Fitting a nanobody to the helices of a PspA/IM30 protein

A helical surface that mixes hydrocarbon with charge poses a chemical problem: a binder has to cover the nonpolar side chains without stripping water from charged neighbours and leaving them unpartnered. The site here, on a bacterial PspA/IM30 family protein, set leucine, isoleucine, alanine and methionine among acidic and basic residues.

The target sequence was: MSDLDKMRKKVRKLQLRAAIAKMALQDLVEGLPGKWADIQEVAEKTQAVNAELDVAKRELASMKNLG

The starting nanobody was: QLQLVESGGGLVQAGGSLRLSCTASGRANIMGWFRQGPGKEREFVALINVSGGSTYYADSVKGRFTISRDNAKNTLYLQMNSLKSEDTAVYYCAAILLPYISLEYEIYWGKGTRVTVSS

Computed backbone of the complex, before any changes:
């Protein structure tokens, strides 16, 4: 498997994780006010996965431009 | 252990429609469909949350596939319209349990149901 193919797989896995995190955040909003205590944790995890995804997307774009 | 049983797969002509079902032995916060085509890795198709208010689709199926669930029946559906040959795959029901934001979330898989789209 090429380095480019490995990065594409990483981006796809992170995209899925980001979608799951987004759904968890949306489900939290739909569960308010009862789920108020979970807001900070869900938001922080959602931010972390999207930051990781952004880095991976930039890295993938850089690899494609050099090839 | 959460158990998932898919049904509804079969042979269908391109342009046709098919509805997949997945019966679950319990509830999961997020459920979805994945598929694995010949010689390919398993890929994401669609996700839905427990309320049904939030859905997410792979770009390749957006506008053609609709995910839904019936919580009273513990059943997940995938309505597949405008089918193409590239949709040929084994389709897997998936349930994602908490903690699902972490690196090590649990995914429960069904056995799969085969969909073949002929030209």
């Amino acid at each position: 498997m090429s380095d480019l193919d490995k990065m594409r797989k990483k981006v796809r896995k992170l995209q899925l994780r980001a979608a799951i995190a987004k759904m968890a955040l949306q489900d939290l909003v739909e569960g308010l006010p009862g789920k108020w205590a979970d807001i900070q944790e869900v938001a922080e995890k959602t931010q972390a996965v999207n930051a990781e995804l952004d880095v991976a997307k930039r890295e993938l774009a850089s690899m494609k431009n050099l090839g | 252990q959460l158990q998932l049983v898919e049904s509804g797969g079969g042979l269908v002509q391109a342009g046709g429609s098919l509805r997949l079902s997945c019966t679950a032995s319990g509830r999961a916060n997020i459920m979805g469909w994945f598929r694995q085509g010949p010689g390919k890795e398993r890929e994401f198709v669609a996700l839905i949350n427990v309320s049904g208010g939030s859905t997410y689709y792979a770009d390749s199926v957006k506008g053609r596939f609709t995910i839904s669930r019936d919580n009273a029946k513990n059943t997940l559906y995938l309505q597949m319209n405008s089918l193409k040959s590239e949709d040929t795959a084994v389709y897997y029901c998936a349930a994602i349990l908490l903690p699902y934001i972490s690196l090590e979330y649990e995914i429960y898989w069904g056995k799969g149901t085969r969909v073949t789209v002929s030209s």

All structures and binding outcomes described here came from computation, and none was measured. Residues are numbered sequentially along each chain, with no antibody numbering scheme.

At the start, binder F34 and F44 lay against target L16, Y56 against A19, I96 and Y105 against I20, L47 against M23, and I30 against both I20 and M23. Binder E41 formed a salt bridge with target K9, while S51 and S54 hydrogen-bonded to target E30 and Q26, respectively. A script made each mutant from the running best.

The first mutant, I101V, shortened a binder isoleucine that grazed target K45. Predicted binding was essentially unchanged, so the starting design stayed. Valine rested on target E41 and binder Y100 gained contact with target D27, without an evident net benefit.

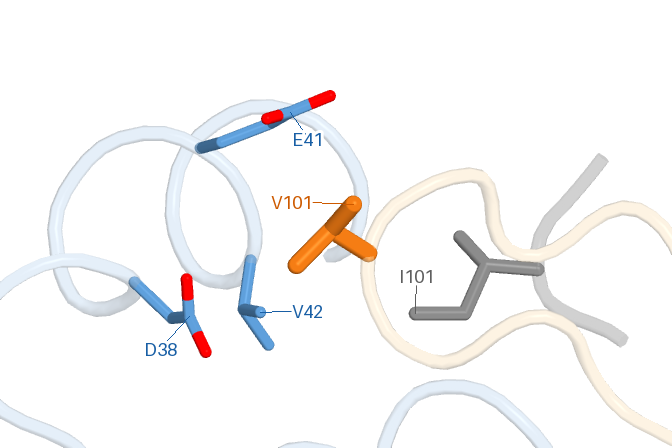
I101V near target D38, E41 and V42, with the old binder overlaid on the new pose, the old side chain gray, the new one orange and target residues blue. Throughout, dashed lines are the polar contacts of just the one model drawn; the description keeps to bonds found in a majority of the models.

L47Y put an aromatic ring in place of the leucine lying against target M23. The mutant ranked worse and was set aside. It could not be placed reliably on the target, so crowding by the larger ring was only a possible explanation.

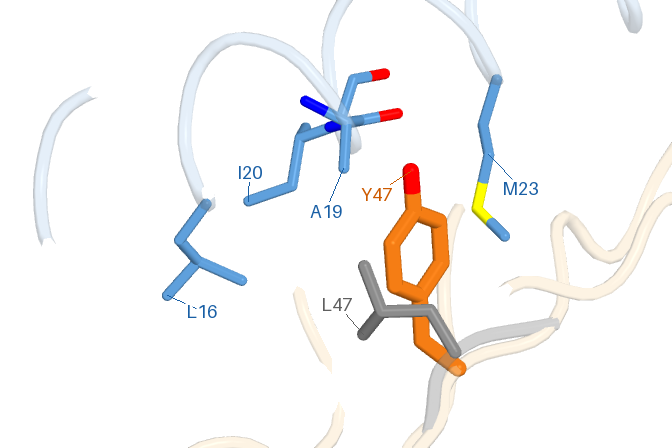
L47Y laid onto the earlier pose, beside target L16, A19, I20 and M23.

N29D/N49D/S102Y added two acids and a ring. Binder N29 had brushed target D27, N49 had brushed M23, D27 and E30, and S102 had no regular partner. The mutant came out far behind in the prediction, with no dependable pose. Repulsion from the target's acids was plausible, but no single mutation could be blamed.

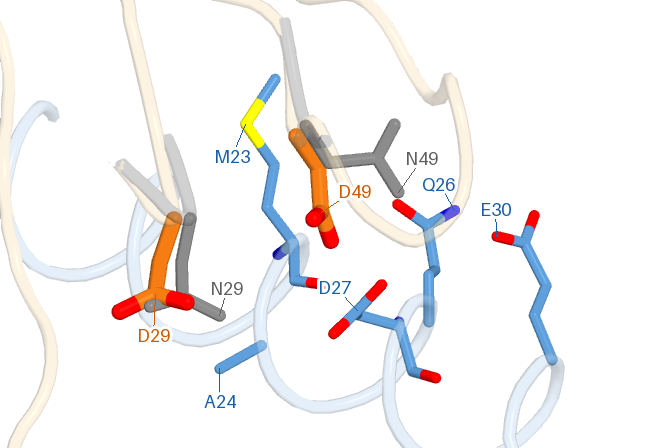
N49D and N29D laid onto the earlier pose, near target M23, Q26, D27 and E30.

G52T/P99D/I101L changed two residues without lasting target contacts, along with the isoleucine that grazed target K45. Predicted binding improved, and this became the running best. T52 met target E30, while L101 lay against D38 and E41 and made a backbone hydrogen bond to K45. D99 found no partner. Binder F44 and N49 gained contacts with target Q15 and M23, respectively, although S51 lost its bond to E30. The added packing probably helped, but the credit belonged to the set.

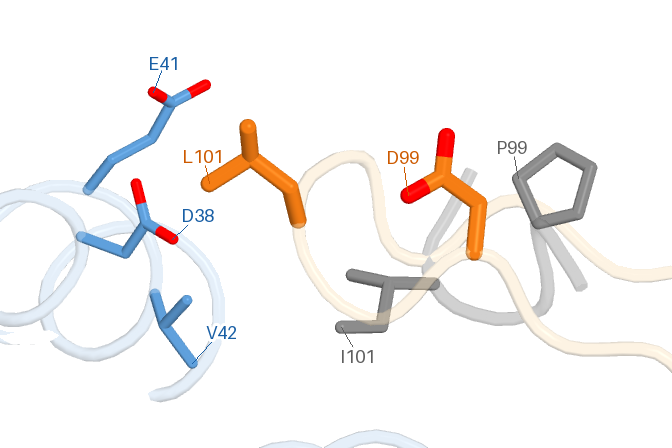
I101L and P99D with target D38, E41 and V42, the old binder overlaid on the new pose.

N49V/Y105F removed polar groups from two binder residues. N49 had hydrogen-bonded to target Q26, D27 and the M23 backbone, and Y105 had rested on target I20. The mutant ranked far worse. V49 touched M23 and D27 without hydrogen bonds, F105 reached L16 as well as I20, and binder I30 left I20. Covering a carboxylate with a side chain unable to bond to it may have been costly.

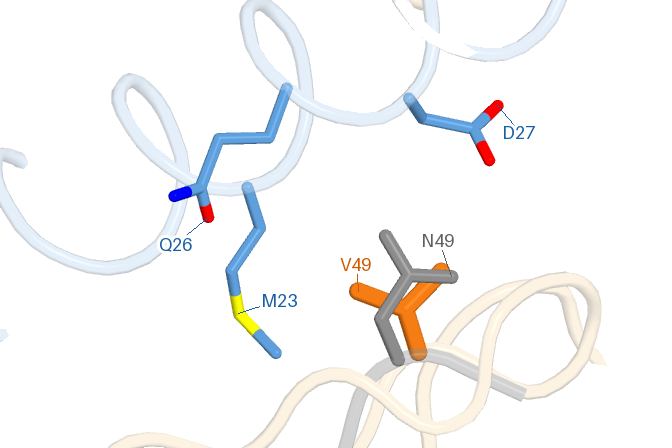
N49V beside target M23, Q26 and D27.

S51K/T55V replaced a serine hydrogen-bonded to target D27 and a threonine at the fringe of M23. It came out about level in the prediction and was not kept. K51 formed no stable contact despite the nearby acid, and V55 remained marginal. The serine's bond appeared dispensable.

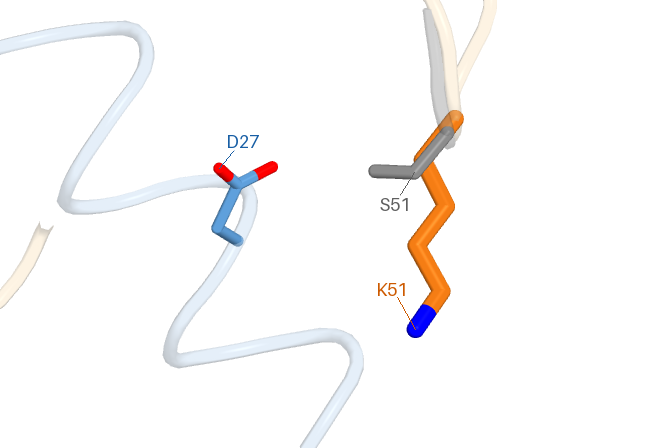
S51K near target D27.

In L101Q/Y105K, polar side chains replaced the leucine on target D38 and E41 and the tyrosine on I20. Predicted binding was reduced. K105 still touched I20, but Q101 had no steady partner, and binder T52, L98 and Y100 each lost packing. Together the mutations seemed to loosen the interface beyond their own positions.

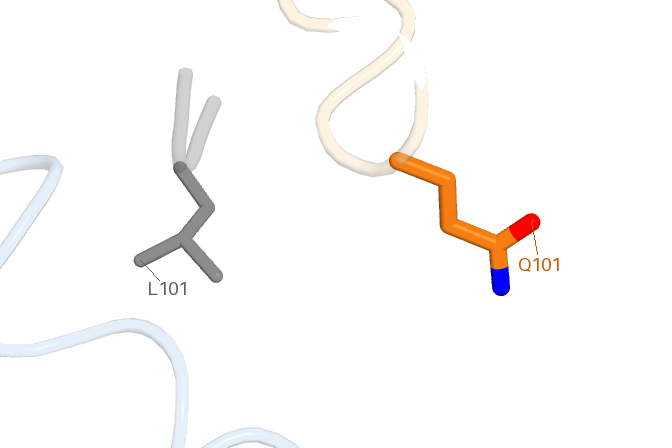
L101Q, with the old binder overlaid on the new pose and no target residue near enough to draw.

N49S/S54G shortened the asparagine bonded to target M23, Q26 and D27, and removed a side chain that by then only skimmed M23 and Q26. The mutant was superior by the score and became the running best. S49 hydrogen-bonded to target D27, binder T52 gained a bond and packing there too, and Y56 reached target M23. Binder L98 and Y100 gave up some packing. The smaller residues may have let their neighbours settle around D27.

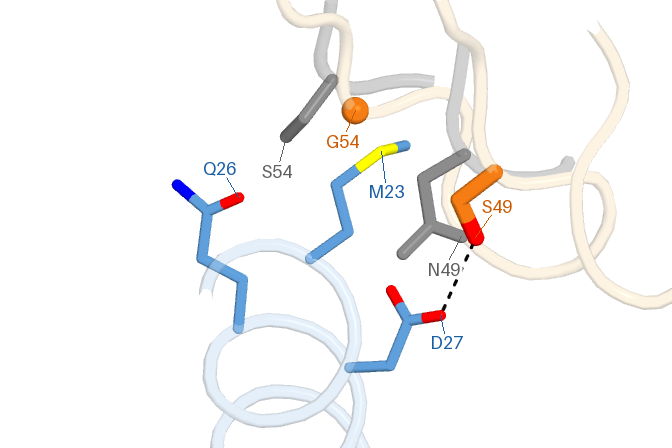
N49S and S54G beside target M23, Q26 and D27.

L97R put a charge on a binder position with no persistent target contact. Predicted binding hardly moved, and leucine stayed. Arginine also found no partner, suggesting that this position lay outside the working interface.

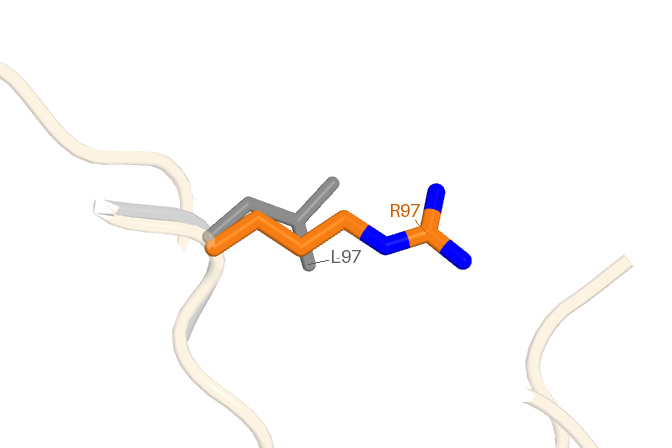
L97R, with no target residue close enough to show.

N29D next appeared alone, at an asparagine that had no steady contact in the running best. It came out ahead in the prediction and was carried forward. D29 had no steady partner either, so the contacts did not explain the gain. The result hinted that the earlier triple mutant had suffered from N49D or S102Y, although the background had since changed.

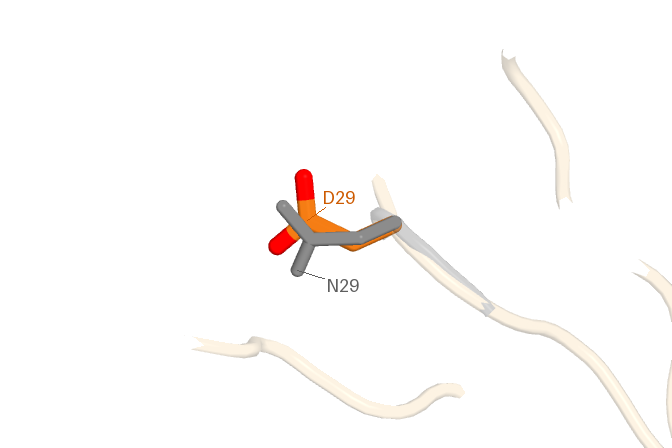
N29D, with no target residue within drawing range.

L47M/L101K/Y105W altered binder residues resting on target M23, on D38 and E41, and on R17 and I20, respectively. The mutant was inferior by the score. Yet M47 spread across target L16, A19, I20 and M23, K101 formed a salt bridge with target E41, and W105 added L16. Meanwhile binder F44 lost target Q15 and L16, so the new contacts may have come at the expense of a well-seated ring.

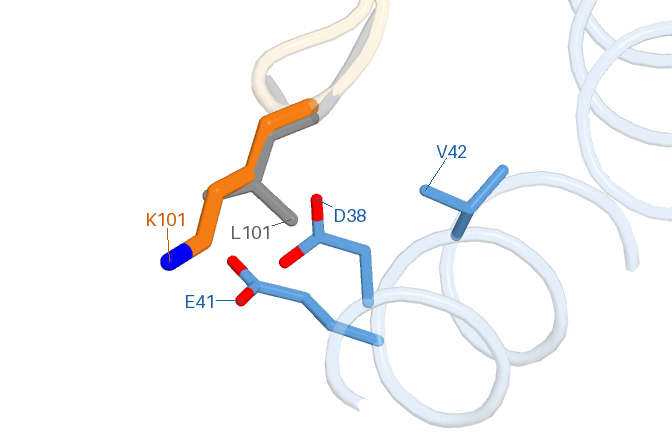
L101K beside target D38, E41 and V42.

L103D/I107D put acids in place of a leucine seated on target A21 and K45 and an isoleucine just reaching L16. It was predicted to weaken binding greatly. D103 lost those contacts, D107 touched target L16 and formed a salt bridge with K13, and the pose shifted. Binder E41 paired with target R8 and K64, while I30 and F44 lost packing. New ion pairs apparently could not replace the nonpolar fit.

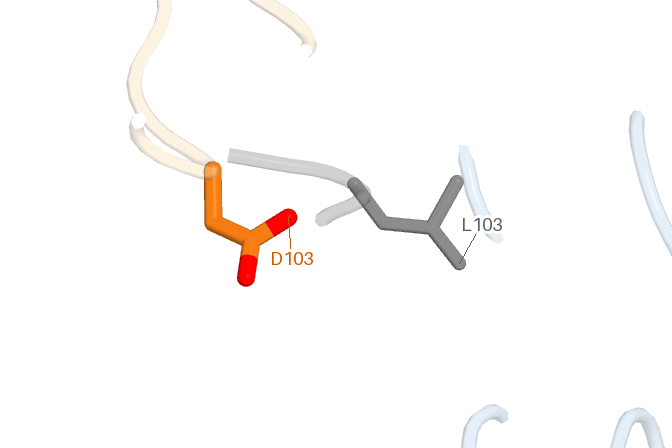
L103D, with the old binder overlaid on the new pose and no target residue close enough to draw.

L103Y changed only that leucine on target A21 and K45. The mutant ranked far worse. Tyrosine kept K45 but touched A24 instead of A21, while binder Y100 lost its hold on target D27 and T52 left E30. This single mutation suggested that leucine's size and shape helped seat other parts of the binder.

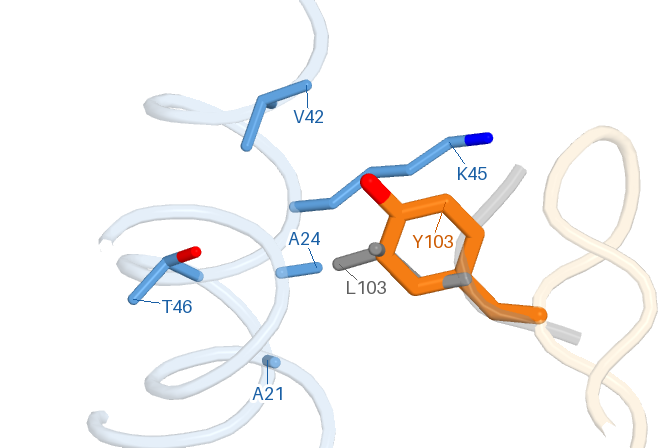
L103Y among target A21, A24, V42, K45 and T46.

T52G undid an earlier mutation, removing the threonine that hydrogen-bonded to target D27 and lay against D27 and E30. Predicted binding was reduced. Glycine scarcely reached D27, and binder Y56 lost target M23. This isolated a contribution from threonine, probably because it offered both a hydroxyl and a small packing surface.

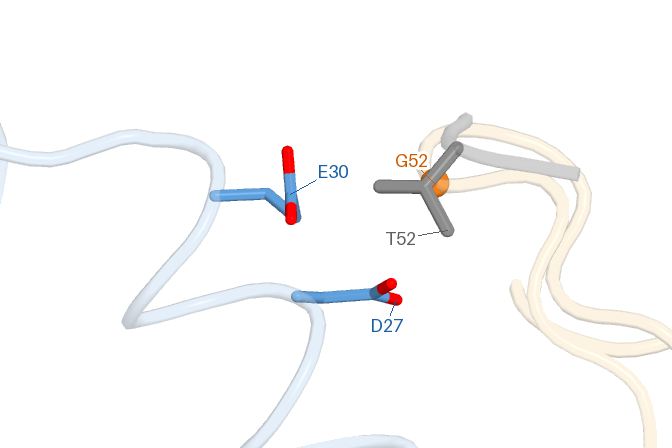
T52G beside target D27 and E30.

Y100K/L103T/Y105A replaced the binder tyrosine on target A24 and D27, the leucine on A21 and K45, and the tyrosine on R17 and I20. It fell far behind in the prediction. K100 made a backbone hydrogen bond to target K45 and T103 bonded to R17, but A105 had no lasting contact, and binder F44 and L101 lost packing. Scattered hydrogen bonds seemed a poor exchange for broad side-chain contact.

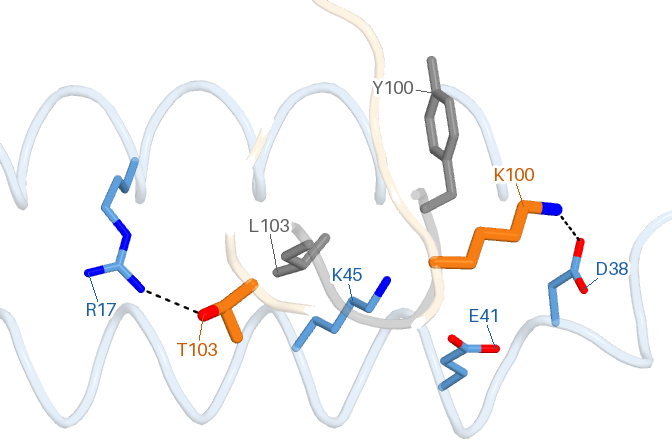
L103T and Y100K with target R17, D38, E41 and K45, the old binder overlaid on the new pose.

S51R/T52L/L101H changed a serine that grazed target D27, the threonine on D27 and E30, and the leucine on D38 and E41. The mutant ranked worse. R51 bonded to the target backbone at D27, and H101 to D38 and E41. L52 kept its packing but lost the bond to D27. The new polar contacts may not have repaid that loss and the cost of shedding water.

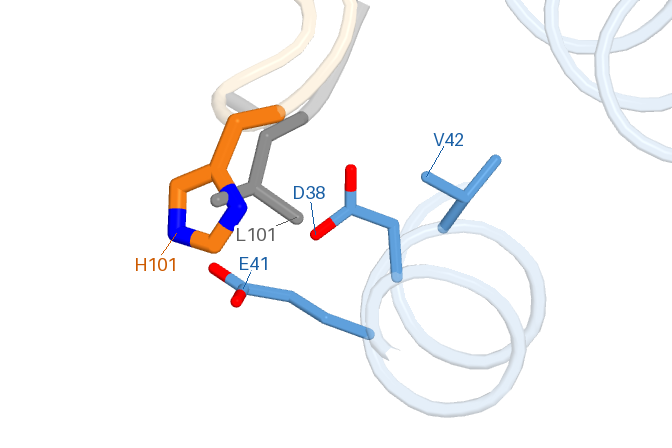
L101H beside target D38, E41 and V42.

L47Q/T52Y/I107L replaced the leucine on target M23, the threonine on D27 and E30, and the isoleucine at the edge of L16. Predicted binding was greatly reduced, and no trustworthy pose emerged. Added polarity beside M23 or bulk beside D27 could have contributed, but there were no contacts to check.

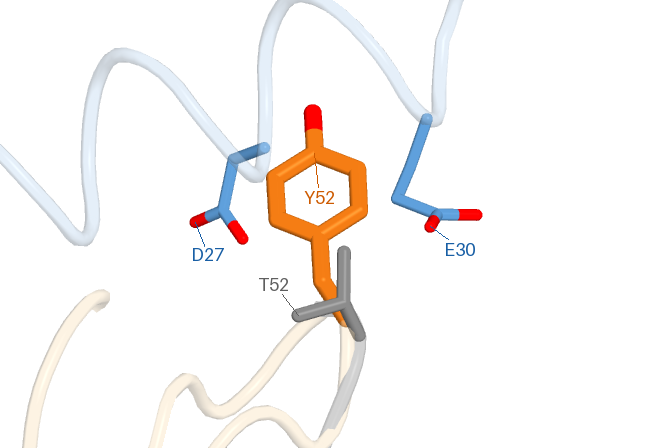
T52Y laid onto the earlier pose, near target D27 and E30.

S49H enlarged the serine that hydrogen-bonded to target D27. It came out behind in the prediction. Histidine touched target M23 and bonded to Q26 and D27, and binder Y100 gained contacts, but T52 lost target D27 and Y56 lost K22. The ring probably made its own contacts by displacing a useful neighbour.

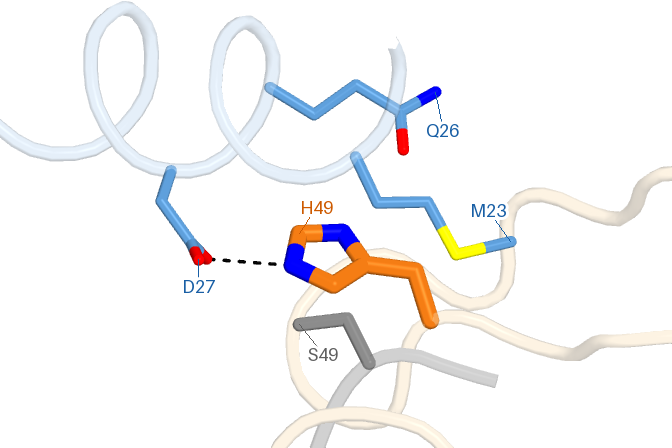
S49H beside target M23, Q26 and D27.

The overall best design carried N29D/N49S/G52T/S54G/P99D/I101L. It ranked far better than the start, and its interface was predicted with confidence.

Its sequence was: QLQLVESGGGLVQAGGSLRLSCTASGRADIMGWFRQGPGKEREFVALISVSTGGTYYADSVKGRFTISRDNAKNTLYLQMNSLKSEDTAVYYCAAILLDYLSLEYEIYWGKGTRVTVSS

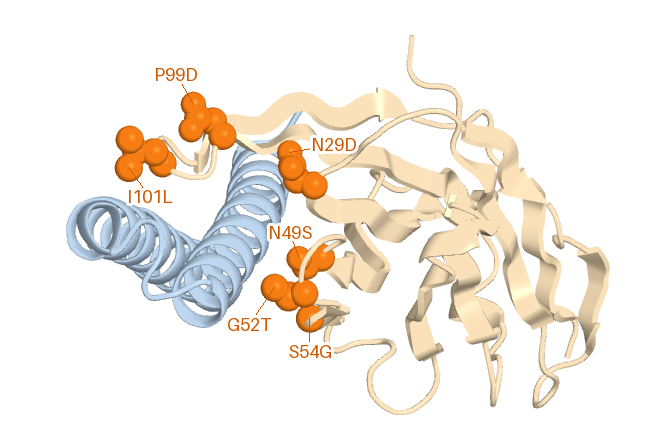
The whole final complex, with the target pale blue, the binder pale orange and side chains that differ from the start as orange spheres.

For this target, the predictions favored aliphatic and aromatic side chains over the nonpolar stripe. Binder F34 and F44 covered target L16; I96, L98 and Y105 covered I20; and I30, L47 and Y56 covered M23. Several of these were never varied, so their importance rested on the modelled contacts alone. Leucine was preferred at binder positions 47 and 103, and less certainly at 101, where it arrived with other mutations. Around target D27, the predictions favored hydroxyl groups: compact ones from binder S49 and T52, alongside Y100, which also covered target A24. Aspartate at binder position 29 was favored for no visible reason.

The predictions argued against tyrosine at binder positions 47 and 103, histidine at 49 and glycine at 52. Combined mutations also cautioned against an acid or a purely nonpolar residue at 49, and against polar replacements at 101 and 103. Extra salt bridges and hydrogen bonds repeatedly failed to improve predicted binding when the existing fit was disturbed.